# Reading the interface of an arginase minibinder

Target, arginase: MPRPPPATRPDKKMNKNSKLIRMIMPQWQGGNNRAYKLGAELLAWLAPKTDSPIVQIGVSPTSEELEFKDDIIGKAPLLKQLDEAAERIREHSPEKIVMLGGDCLVDLAPFAYLSNKYEKIGILWVDAHPDVMTAAQYKHSHAHVLGMLMGNGDPDFTKHVKRAVCPDHVMIAGINEPTEYERNFIAEHEIRTASPQDVRSGNDGIADWIKEEGITHLAIHLDLDVLDSSKFRALLFADPKVDEHHFDGVAQGKLLLNEVVDLIVKASMNASVVGIGIAEHLPWDAINLKNALEKLPLLTE

Starting binder, 77 residues: MYIIFYLNLEEFTEEELRKLIRILADWLKENYDVVDDDDDYEFYGDALEDLREVVDYYNEHSDGYIDFDFDNPEIDI

Co-folded model of the target and the binder:
């Protein structure tokens, strides 16, 4: 048996080494929706109790006016919050991260950390939207985050990504009606996708993807917008005060909550889940979400 | 439509209900002066009605009491 190598870190610098941390980041600026701050805090309140450290990230108040910088709305507070999240993760040096968020951009810091930590990490992006746009296509940076994790996008955000995720290690599940730019990006990078029908039928290809790419660890992003708003009311698209046509032309999710839970649980049988982020909660359907949270990996640890 | 309509409040402890009240009240206080279109106004109103219902339930079913000023939600509870 070979002698183990010496430690890679000096004795005089010590990081906290947690098995799991739960992060709460009620970020709203990435989608420019003040309700996301409330949605994130309620998501955290609904989540099962944990003995793991809970890390609250400071988020600028919803009363602040957002300024436009480098074609991104709210860039300055978003970067400040990203810096804090990244620092808090480094302080804990966790093996696993639960992110209870706000907008989808909250997963940038934890997923960048996990992708640097685990060489054979796969990202399962459960979302109606690919989130591969940049400021050139769309001013709300919650739609940029998966592209940023692959090294594309605004350099002030992507500098946090020390190991860009290889597109072969990405699977997008629940994608519906992507834009031309998004379709071209997916095709150019040969990113695997599972349509809502693929997920519903159980022919999603996730187990094969994990095996073919030699993926040993998973980070799972759950954008609640992947859900069918006519059946799940904790979404922007399920606002009871708007008619059924208010969001015509905007891509909407097509999955049921139980279909998403089953997808994630099934995926977790094929690799070690080291991250799960839950994003874009609006609090219209708390009891169904509470029950789902108790079934997701890492949420009860 | 009320945010908490689908919650069964009797399943939560007094401490959990105080936390929910704090979450709703803090958000309402933060957004008091910035509600400026019809969609934001209605969401704010729904959150306020939910806060009323949780506070009423808490006051009726616990040993504690929260005196929240529903006419001026800037006031901390």
């Amino acid at each position: 048996m070979p002698r183990p190598p010496p430690a890679t870190r000096p004795d005089k610098k010590m990081n906290k080494n947690s098995k799991l941390i739960r992060m709460i980041m009620p970020q709203w600026q990435g989608g420019n929706n003040r309700a996301y701050k409330l949605g994130a805090e309620l998501l955290a309140w609904l989540a099962p109790k944990t003995d793991s450290p809970i890390v609250q990230i400071g988020v600028s108040p919803t009363s602040e006016e957002l300024e436009f910088k480098d074609d991104i709305i709210g860039k300055a507070p978003l970067l400040k919050q990203l810096d804090e999240a990244a620092e808090r993760i480094r302080e804990h040096s966790p093996e696993k991260i639960v992110m209870l968020g706000g907008d989808c951009l909250v997963d940038l810091a934890p997923f960048a950390y996990l992708s640097n930590k685990y060489e054979k990490i796969g990202i399962l992006w459960v979302d109606a939207h690919p989130d591969v746009m940049t400021a050139a296509q769309y001013k709300h940076s919650h739609a940029h985050v998966l592209g940023m994790l692959m090294g594309n996008g605004d350099p002030d955000f992507t500098k946090h990504v020390k190991r860009a995720v290889c597109p072969d290690h990405v699977m997008i599940a629940g994608i519906n009606e992507p834009t031309e730019y998004e379709r071209n990006f997916i095709a150019e990078h040969e990113i695997r996708t599972a349509s809502p029908q693929d997920v519903r039928s159980g022919n999603d290809g996730i187990a094969d993807w994990i095996k073919e790419e030699g993926i040993t660890h998973l980070a799972i992003h759950l954008d609640l917008d992947v859900l069918d708003s006519s059946k799940f009311r904790a979404l922007l698209f399920a606002d009871p005060k708007v008619d059924e046509h208010h969001f015509d032309g905007v891509a909407q999710g097509k999955l049921l909550l139980n279909e998403v839970v089953d997808l994630i649980v099934k995926a977790s049988m094929n690799a070690s889940v080291v991250g799960i982020g839950i994003a874009e909660h609006l609090p219209w359907d708390a009891i169904n979400l509470k029950n789902a949270l108790e079934k997701l990996p890492l949420l009860t640890e | 439509m009320y945010i908490i309509f689908y919650l069964n409040l009797e399943e939560f402890t007094e401490e959990e209900l105080r936390k929910l009240i704090r979450i709703l009240a803090d958000w309402l206080k933060e957004n008091y002066d910035v509600v400026d279109d019809d969609d934001d106004y209605e969401f704010y109103g729904d959150a306020l009605e939910d806060l009323r219902e949780v506070v009423d339930y808490y006051n009726e079913h616990s040993d504690g009491y929260i005196d929240f000023d529903f006419d001026n939600p800037e006031i901390d509870i």

The site on the target combines a helical stretch from R34 to W45, the loop from P61 to S63, and a patch from P283 to I287, with charged residues such as R233, D239 and K241 nearby. The binder meets it with two helices and adjoining loops. Below, target residues are always marked as such, and all others belong to the binder.

Every structure and effect on binding described here is computed rather than measured in a laboratory. Each mutant is made from the running best, initially the starting binder, and compared with it.

## 1. M1V+D40K

Will M1V+D40K let the binder engage arginase more strongly? No, predicted binding is weaker.

At the start of the chain, M1 rests against target R233 and P240, while D40 in helix 2 forms a salt bridge with target R34. Neither replacement holds a steady contact, and W27 loses its hydrogen bond to the backbone of target R34. Valine's shorter reach and the charge reversal could each contribute.

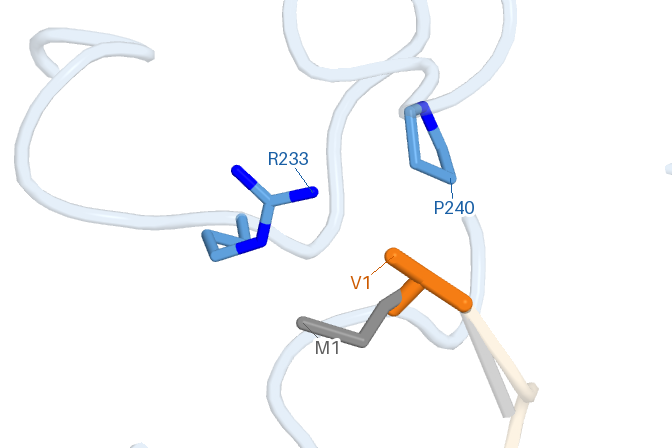
M1V beside target R233 and P240, with the old side chain gray, the new one orange and target residues blue. Dashes in these pictures mark polar contacts in a single prediction; the text follows the consensus of the predictions, so the two can differ.

## 2. I3F+E30T+N31M+V34Y

What happens when the binder carries I3F+E30T+N31M+V34Y? Predicted binding deteriorates sharply.

In the running best, I3 touches target P283 and V34 touches target R34 and S63. In helix 1, E30 pairs with target K37, and both E30 and N31 hydrogen-bond to target T62. The mutant cannot be placed reliably, so disruption of this polar cluster is only a possible explanation.

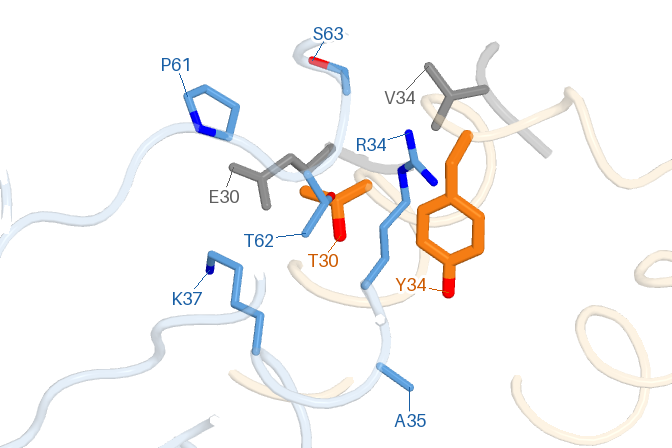
E30T and V34Y with target R34, A35, K37 and P61 to S63.

## 3. W27Y+E30D

Which binds more tightly, the W27Y+E30D mutant or the running best? The running best is predicted to.

In helix 1, Y27 still lies against target L38 but lacks tryptophan's hydrogen bond to the target R34 backbone. D30 keeps the salt bridge to target K37 while losing target P61 and T62, probably because aspartate is one carbon shorter. A new salt bridge between E16 and target K49 does not compensate.

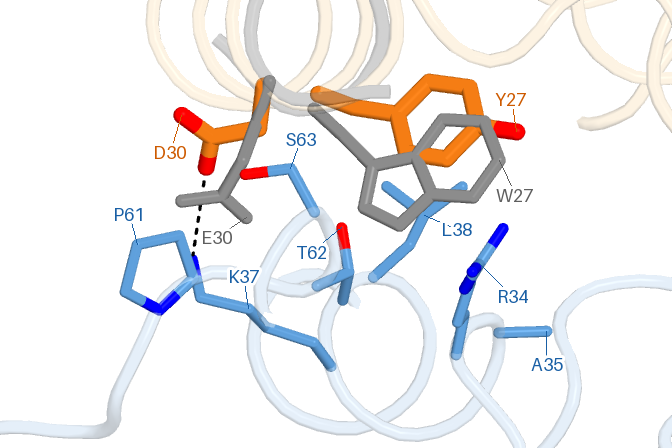
W27Y and E30D with target R34, K37, L38, P61 and T62.

## 4. W27H+D40E

Does W27H+D40E favour binding or disfavour it? The prediction is that it disfavours it.

E40 preserves the salt bridge with target R34. H27 keeps contact with target L38 but loses the hydrogen bond to the target backbone. This points tentatively to position 27, where a smaller ring may be unable to place its donor as the indole does.

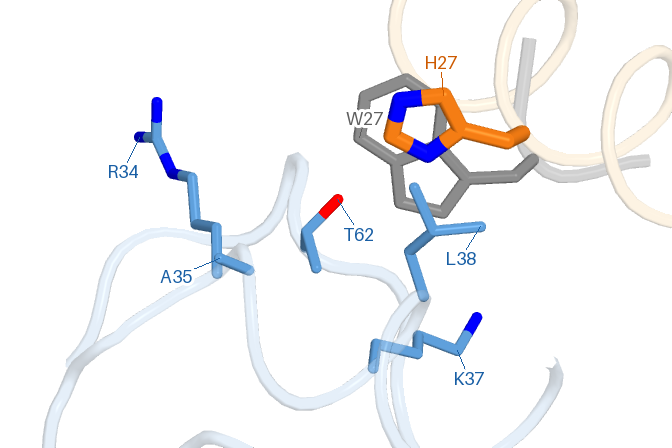
W27H with target R34, A35, K37, L38 and T62.

## 5. M1I+L20V+E30L+A47R

Will M1I+L20V+E30L+A47R strengthen the binder's hold? No, its modelled hold is far weaker.

No dependable binding arrangement emerges, leaving only the old contacts as clues. M1 lies against target R233 and P240, L20 meets target W45, and A47 grazes target L38. Leucine cannot reproduce the salt bridge or side-chain hydrogen bonds of E30, and arginine may fit poorly beside target L38, but no single cause is isolated.

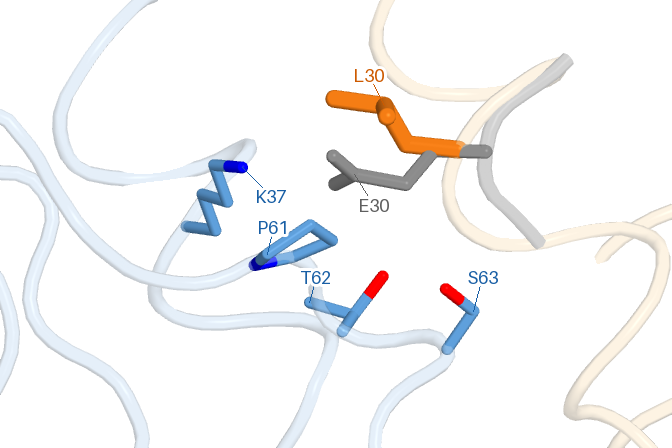
E30L, laid onto the earlier design's pose, with target K37 and P61 to S63.

## 6. W27Y+E30L+V34Q+F43Y

How does binding respond to W27Y+E30L+V34Q+F43Y? It is expected to fall steeply.

W27, E30 and V34 normally cover the target's helix near R34 and the adjacent loop, while F43 in helix 2 sits among target A35, L38, P283 and W284. Changing both regions may remove too much support, although the mutant's placement is too uncertain to show what survives.

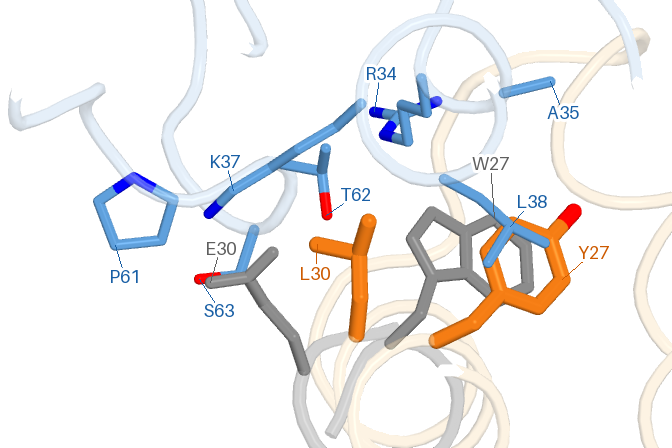
W27Y and E30L, overlaid on the earlier design's pose, with target R34, K37, L38 and T62.

## 7. Y6W+I23L+E42D+F43Y

Compare Y6W+I23L+E42D+F43Y with the running best: which binds more tightly? The running best, by a wide predicted margin.

L23 loses isoleucine's contact with target L42, and Y43 loses target L38 and P283. Altered branching and an added hydroxyl may suit this nonpolar surface poorly. D42 also gives up a faint contact with target K241. W6 trades a hydrogen bond to target R233 for one to the target W284 backbone, and D36 gains a salt bridge with target R34, but neither rescues the mutant.

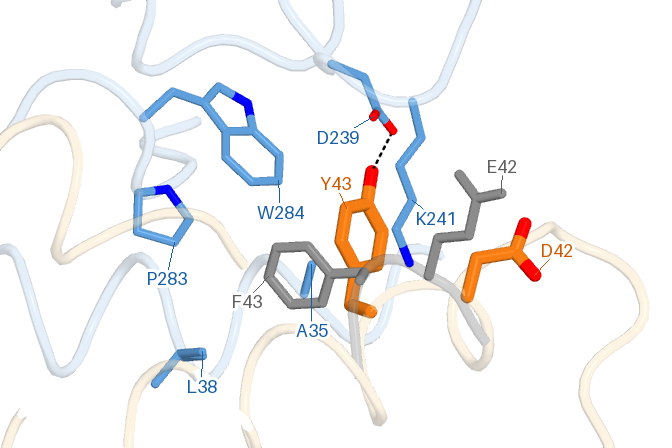
F43Y and E42D with target A35, L38, D239, K241, P283 and W284.

## 8. L20M+D39S+F43L+D46E

Does L20M+D39S+F43L+D46E help or hinder? It hinders modelled binding.

M20 still meets target W45, and position 39 has no lasting contact before or after. Like tyrosine, L43 loses target L38 and P283, suggesting that hydrophobicity alone cannot replace phenylalanine's shape. E46 only brushes target W284 and loses aspartate's salt bridge to target K241, another possible cost.

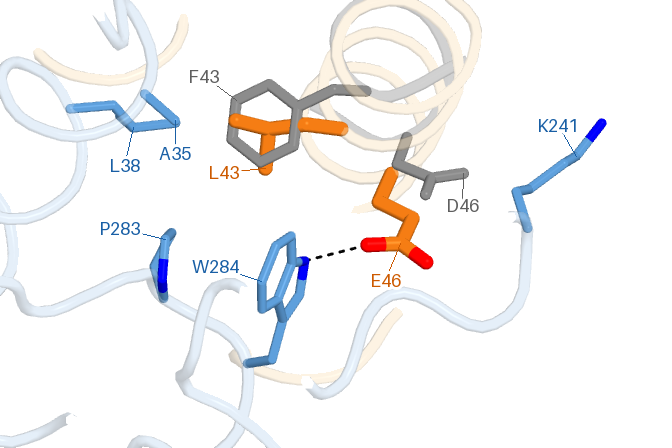
F43L and D46E with target A35, L38, K241, P283 and W284.

## 9. I23Y+V34K

Will I23Y+V34K make the binder engage more strongly? No, much less strongly, according to the prediction.

I23 fits among target E41, L42 and W45, where tyrosine may be too bulky. Lysine at 34 would bring a positive charge near target R34. Both explanations come from the old contacts, since the mutant has no trustworthy position on the target.

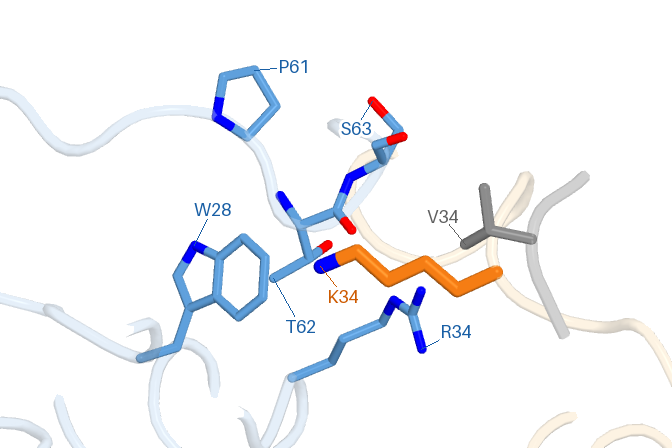
V34K, laid onto the earlier design's pose, with target W28, R34 and P61 to S63.

## 10. L20V+E30Q

What happens to binding with L20V+E30Q? It is predicted to deteriorate.

Q30 retains target P61 and the hydrogen bond to the target T62 backbone, but loses the bond to that threonine's side chain. The salt bridge with target K37 becomes a hydrogen bond. V20 still touches target W45, and L7 gains target I287. The missing charge is a plausible cause, though the smaller valine may contribute.

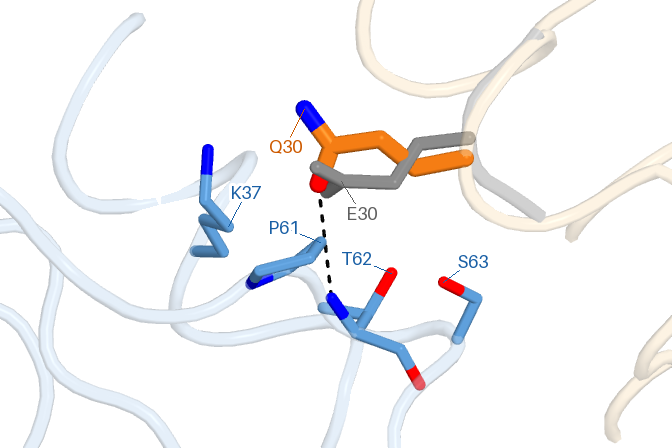
E30Q with target K37, P61, T62 and S63.

## 11. Y6N+E16M

Which holds arginase more tightly, Y6N+E16M or the running best? Neither; their predicted binding looks equivalent.

N6 gives up tyrosine's hydrogen bond to target R233 and only skims target W284, D285 and I287. M16 keeps the backbone hydrogen bond to target W45 and adds packing against it. The changes may cancel or may each matter little, and neither is carried forward.

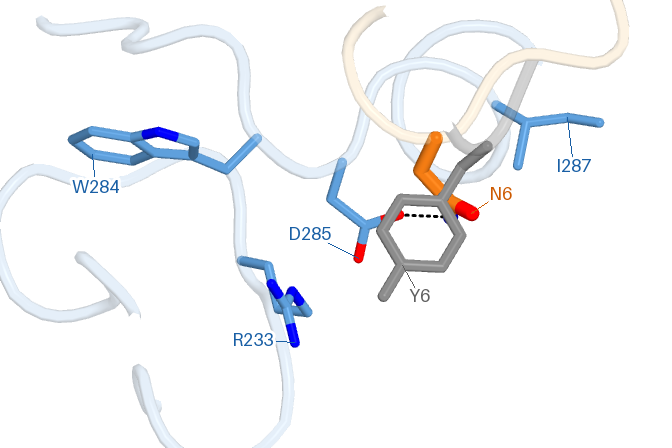
Y6N with target R233, W284, D285 and I287.

## 12. I4L+N31T

Does I4L+N31T favour binding or disfavour it? It favours computed binding, and this mutant becomes the running best.

Loop position 4, previously without a steady contact, now lightly touches target P283. T31 preserves the hydrogen bond to target T62. Elsewhere, E16 gains a salt bridge with target K49, and W27 adds packing against target K37. The benefit may come from subtly better seating of helix 1, but cannot be assigned to either substitution alone.

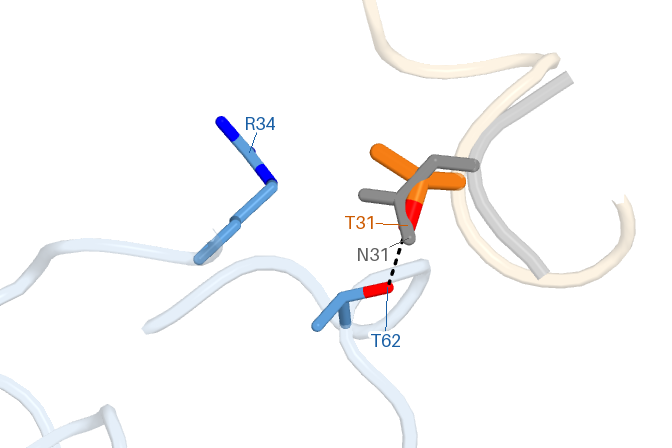
N31T with target R34 and T62.

## 13. E16M+W27D

Will E16M+W27D tighten the interaction? No, the modelled interaction is far weaker.

M16 exchanges the salt bridge to target K49 for packing against target W45. D27 keeps target L38 but loses target R34 and K37. The binder shifts, separating L24 from target L38 and V34 from target R34, and breaking the T31 hydrogen bond. Since E16M is tolerated in mutant 11, replacing the broad indole with a small charged group is the likelier cause.

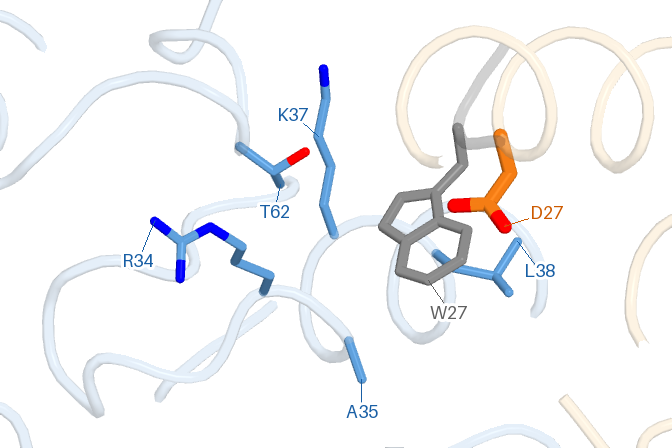
W27D with target R34, A35, K37, L38 and T62.

## 14. Y6N+F12V+D37T+D38P

What happens when the binder carries Y6N+F12V+D37T+D38P? Predicted binding improves, and all four substitutions join the running best.

Position 6 moves from target R233 to target I287, while V12 keeps target W45 and releases target K290. E16 gains packing and another hydrogen bond with target W45, although the E16 and D40 salt bridges disappear. Positions 37 and 38 have no steady target contact before or after; proline might help by stabilising the start of helix 2. Y6N also appears in the level mutant 11, so it cannot simply take the credit.

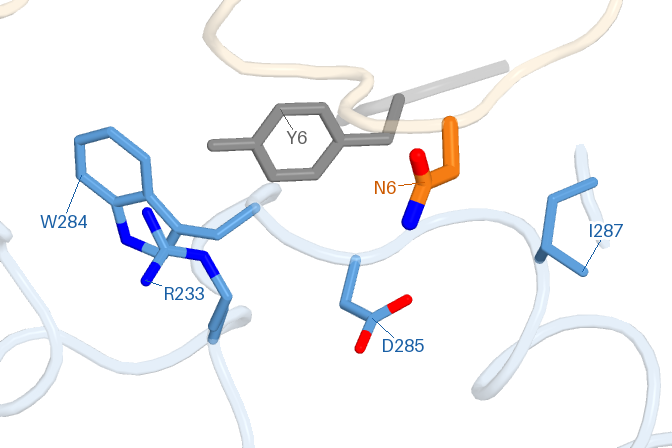
Y6N with target R233, W284, D285 and I287.

## 15. I3R+F5L+N6Q+W27F

Set I3R+F5L+N6Q+W27F beside the running best: which binds more tightly? The prediction favours the running best.

In that design, I3 touches target P283, and the backbones of I3 and F5 hydrogen-bond to the target backbone at W284, with F5 also reaching target A286. The mutant loses these bonds, and Q6 makes only glancing contacts. F27 retains target R34 and L38 but loses target K37 and has no side-chain donor. E16 and E30 also shed contacts, so the cost is probably shared.

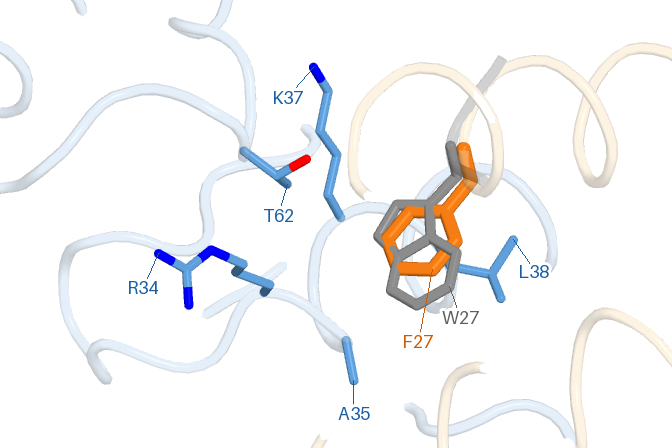
W27F with target R34, A35, K37, L38 and T62.

## 16. I3Q+E16F+D39V+E42Q

Is I3Q+E16F+D39V+E42Q favourable for binding? It is predicted to be strongly unfavourable.

Q3 loses its hold on target P283 and W284. F16 still lies against target W45 but cannot make glutamate's side-chain hydrogen bond. The binder shifts, with L4, V12 and E30 losing packing, while position 39 remains without a steady partner. Q42 removes a negative charge near target D239, but any relief appears to be outweighed.

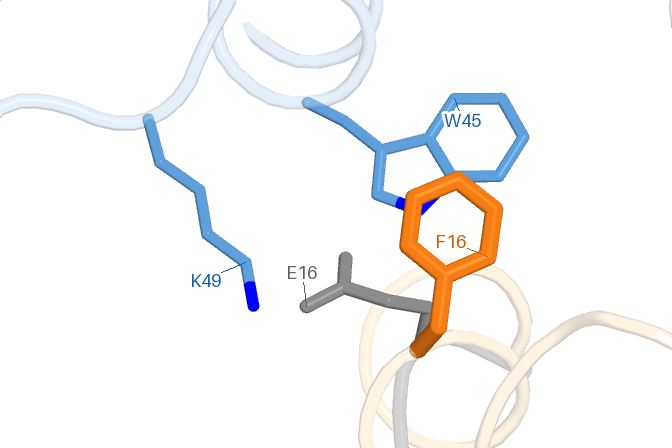
E16F with target W45 and K49.

## 17. F5A+V34F

Will F5A+V34F let the binder engage more strongly? No, it is expected to engage less strongly.

A5 keeps the backbone hydrogen bond to target A286 but loses the one to target W284. F34 touches target R34 and S63 just as valine does. Elsewhere, E16 loses a hydrogen bond to target W45, and E30 loses packing against target K37. Since mutant 15 also loses backbone bonds here, phenylalanine at 5 may help shape the loop.

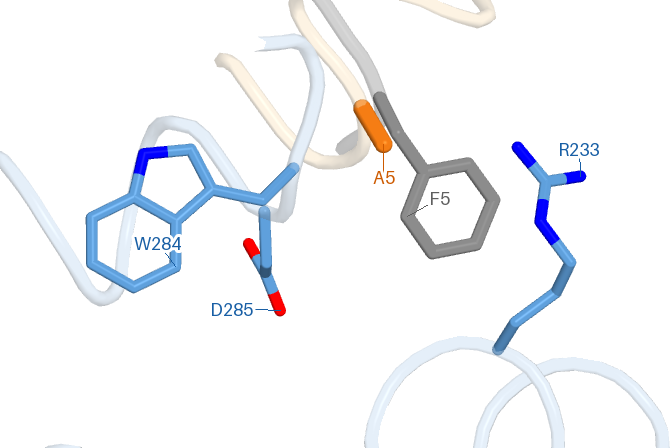
F5A with target R233, W284 and D285.

## What arginase asks of a binder

The overall best is mutant 14, which carries I4L+Y6N+F12V+N31T+D37T+D38P relative to the start. It is predicted to bind far better than the starting binder, with a confidently modelled interface.

Its sequence: MYILFNLNLEEVTEEELRKLIRILADWLKETYDVVDTPDDYEFYGDALEDLREVVDYYNEHSDGYIDFDFDNPEIDI

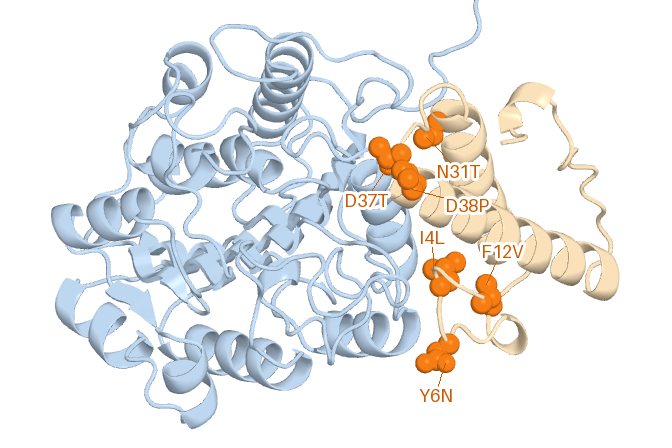
The whole final complex, with the target pale blue, the binder pale orange and side chains that differ from the start as orange spheres.

The predictions favour a closely fitted nonpolar centre. L7, V12, L20 and I23 gather around target W45, which E16 also hydrogen-bonds, while L24, W27 and F43 cover target L38. Tryptophan seems to suit position 27 because it combines a broad face with a donor for the target R34 backbone. Isoleucine at 23 and phenylalanine at 43 are also preferred, although every comparison involves several substitutions.

Around this centre, the predictions favour precise polar contacts. Glutamate at 30 offers both charge for target K37 and reach to target P61 and T62, and a small polar residue such as threonine suits position 31. The opening loop, with nonpolar I3, L4 and F5 followed by N6, pairs its backbone with target W284 and A286. The salt bridges from positions 16 and 40 appear dispensable.

The changes to avoid, on this computed evidence, are smaller side chains at 27, shorter or uncharged ones at 30, reshaping at 23 or 43, and substitutions that loosen the backbone pairing at 3 and 5.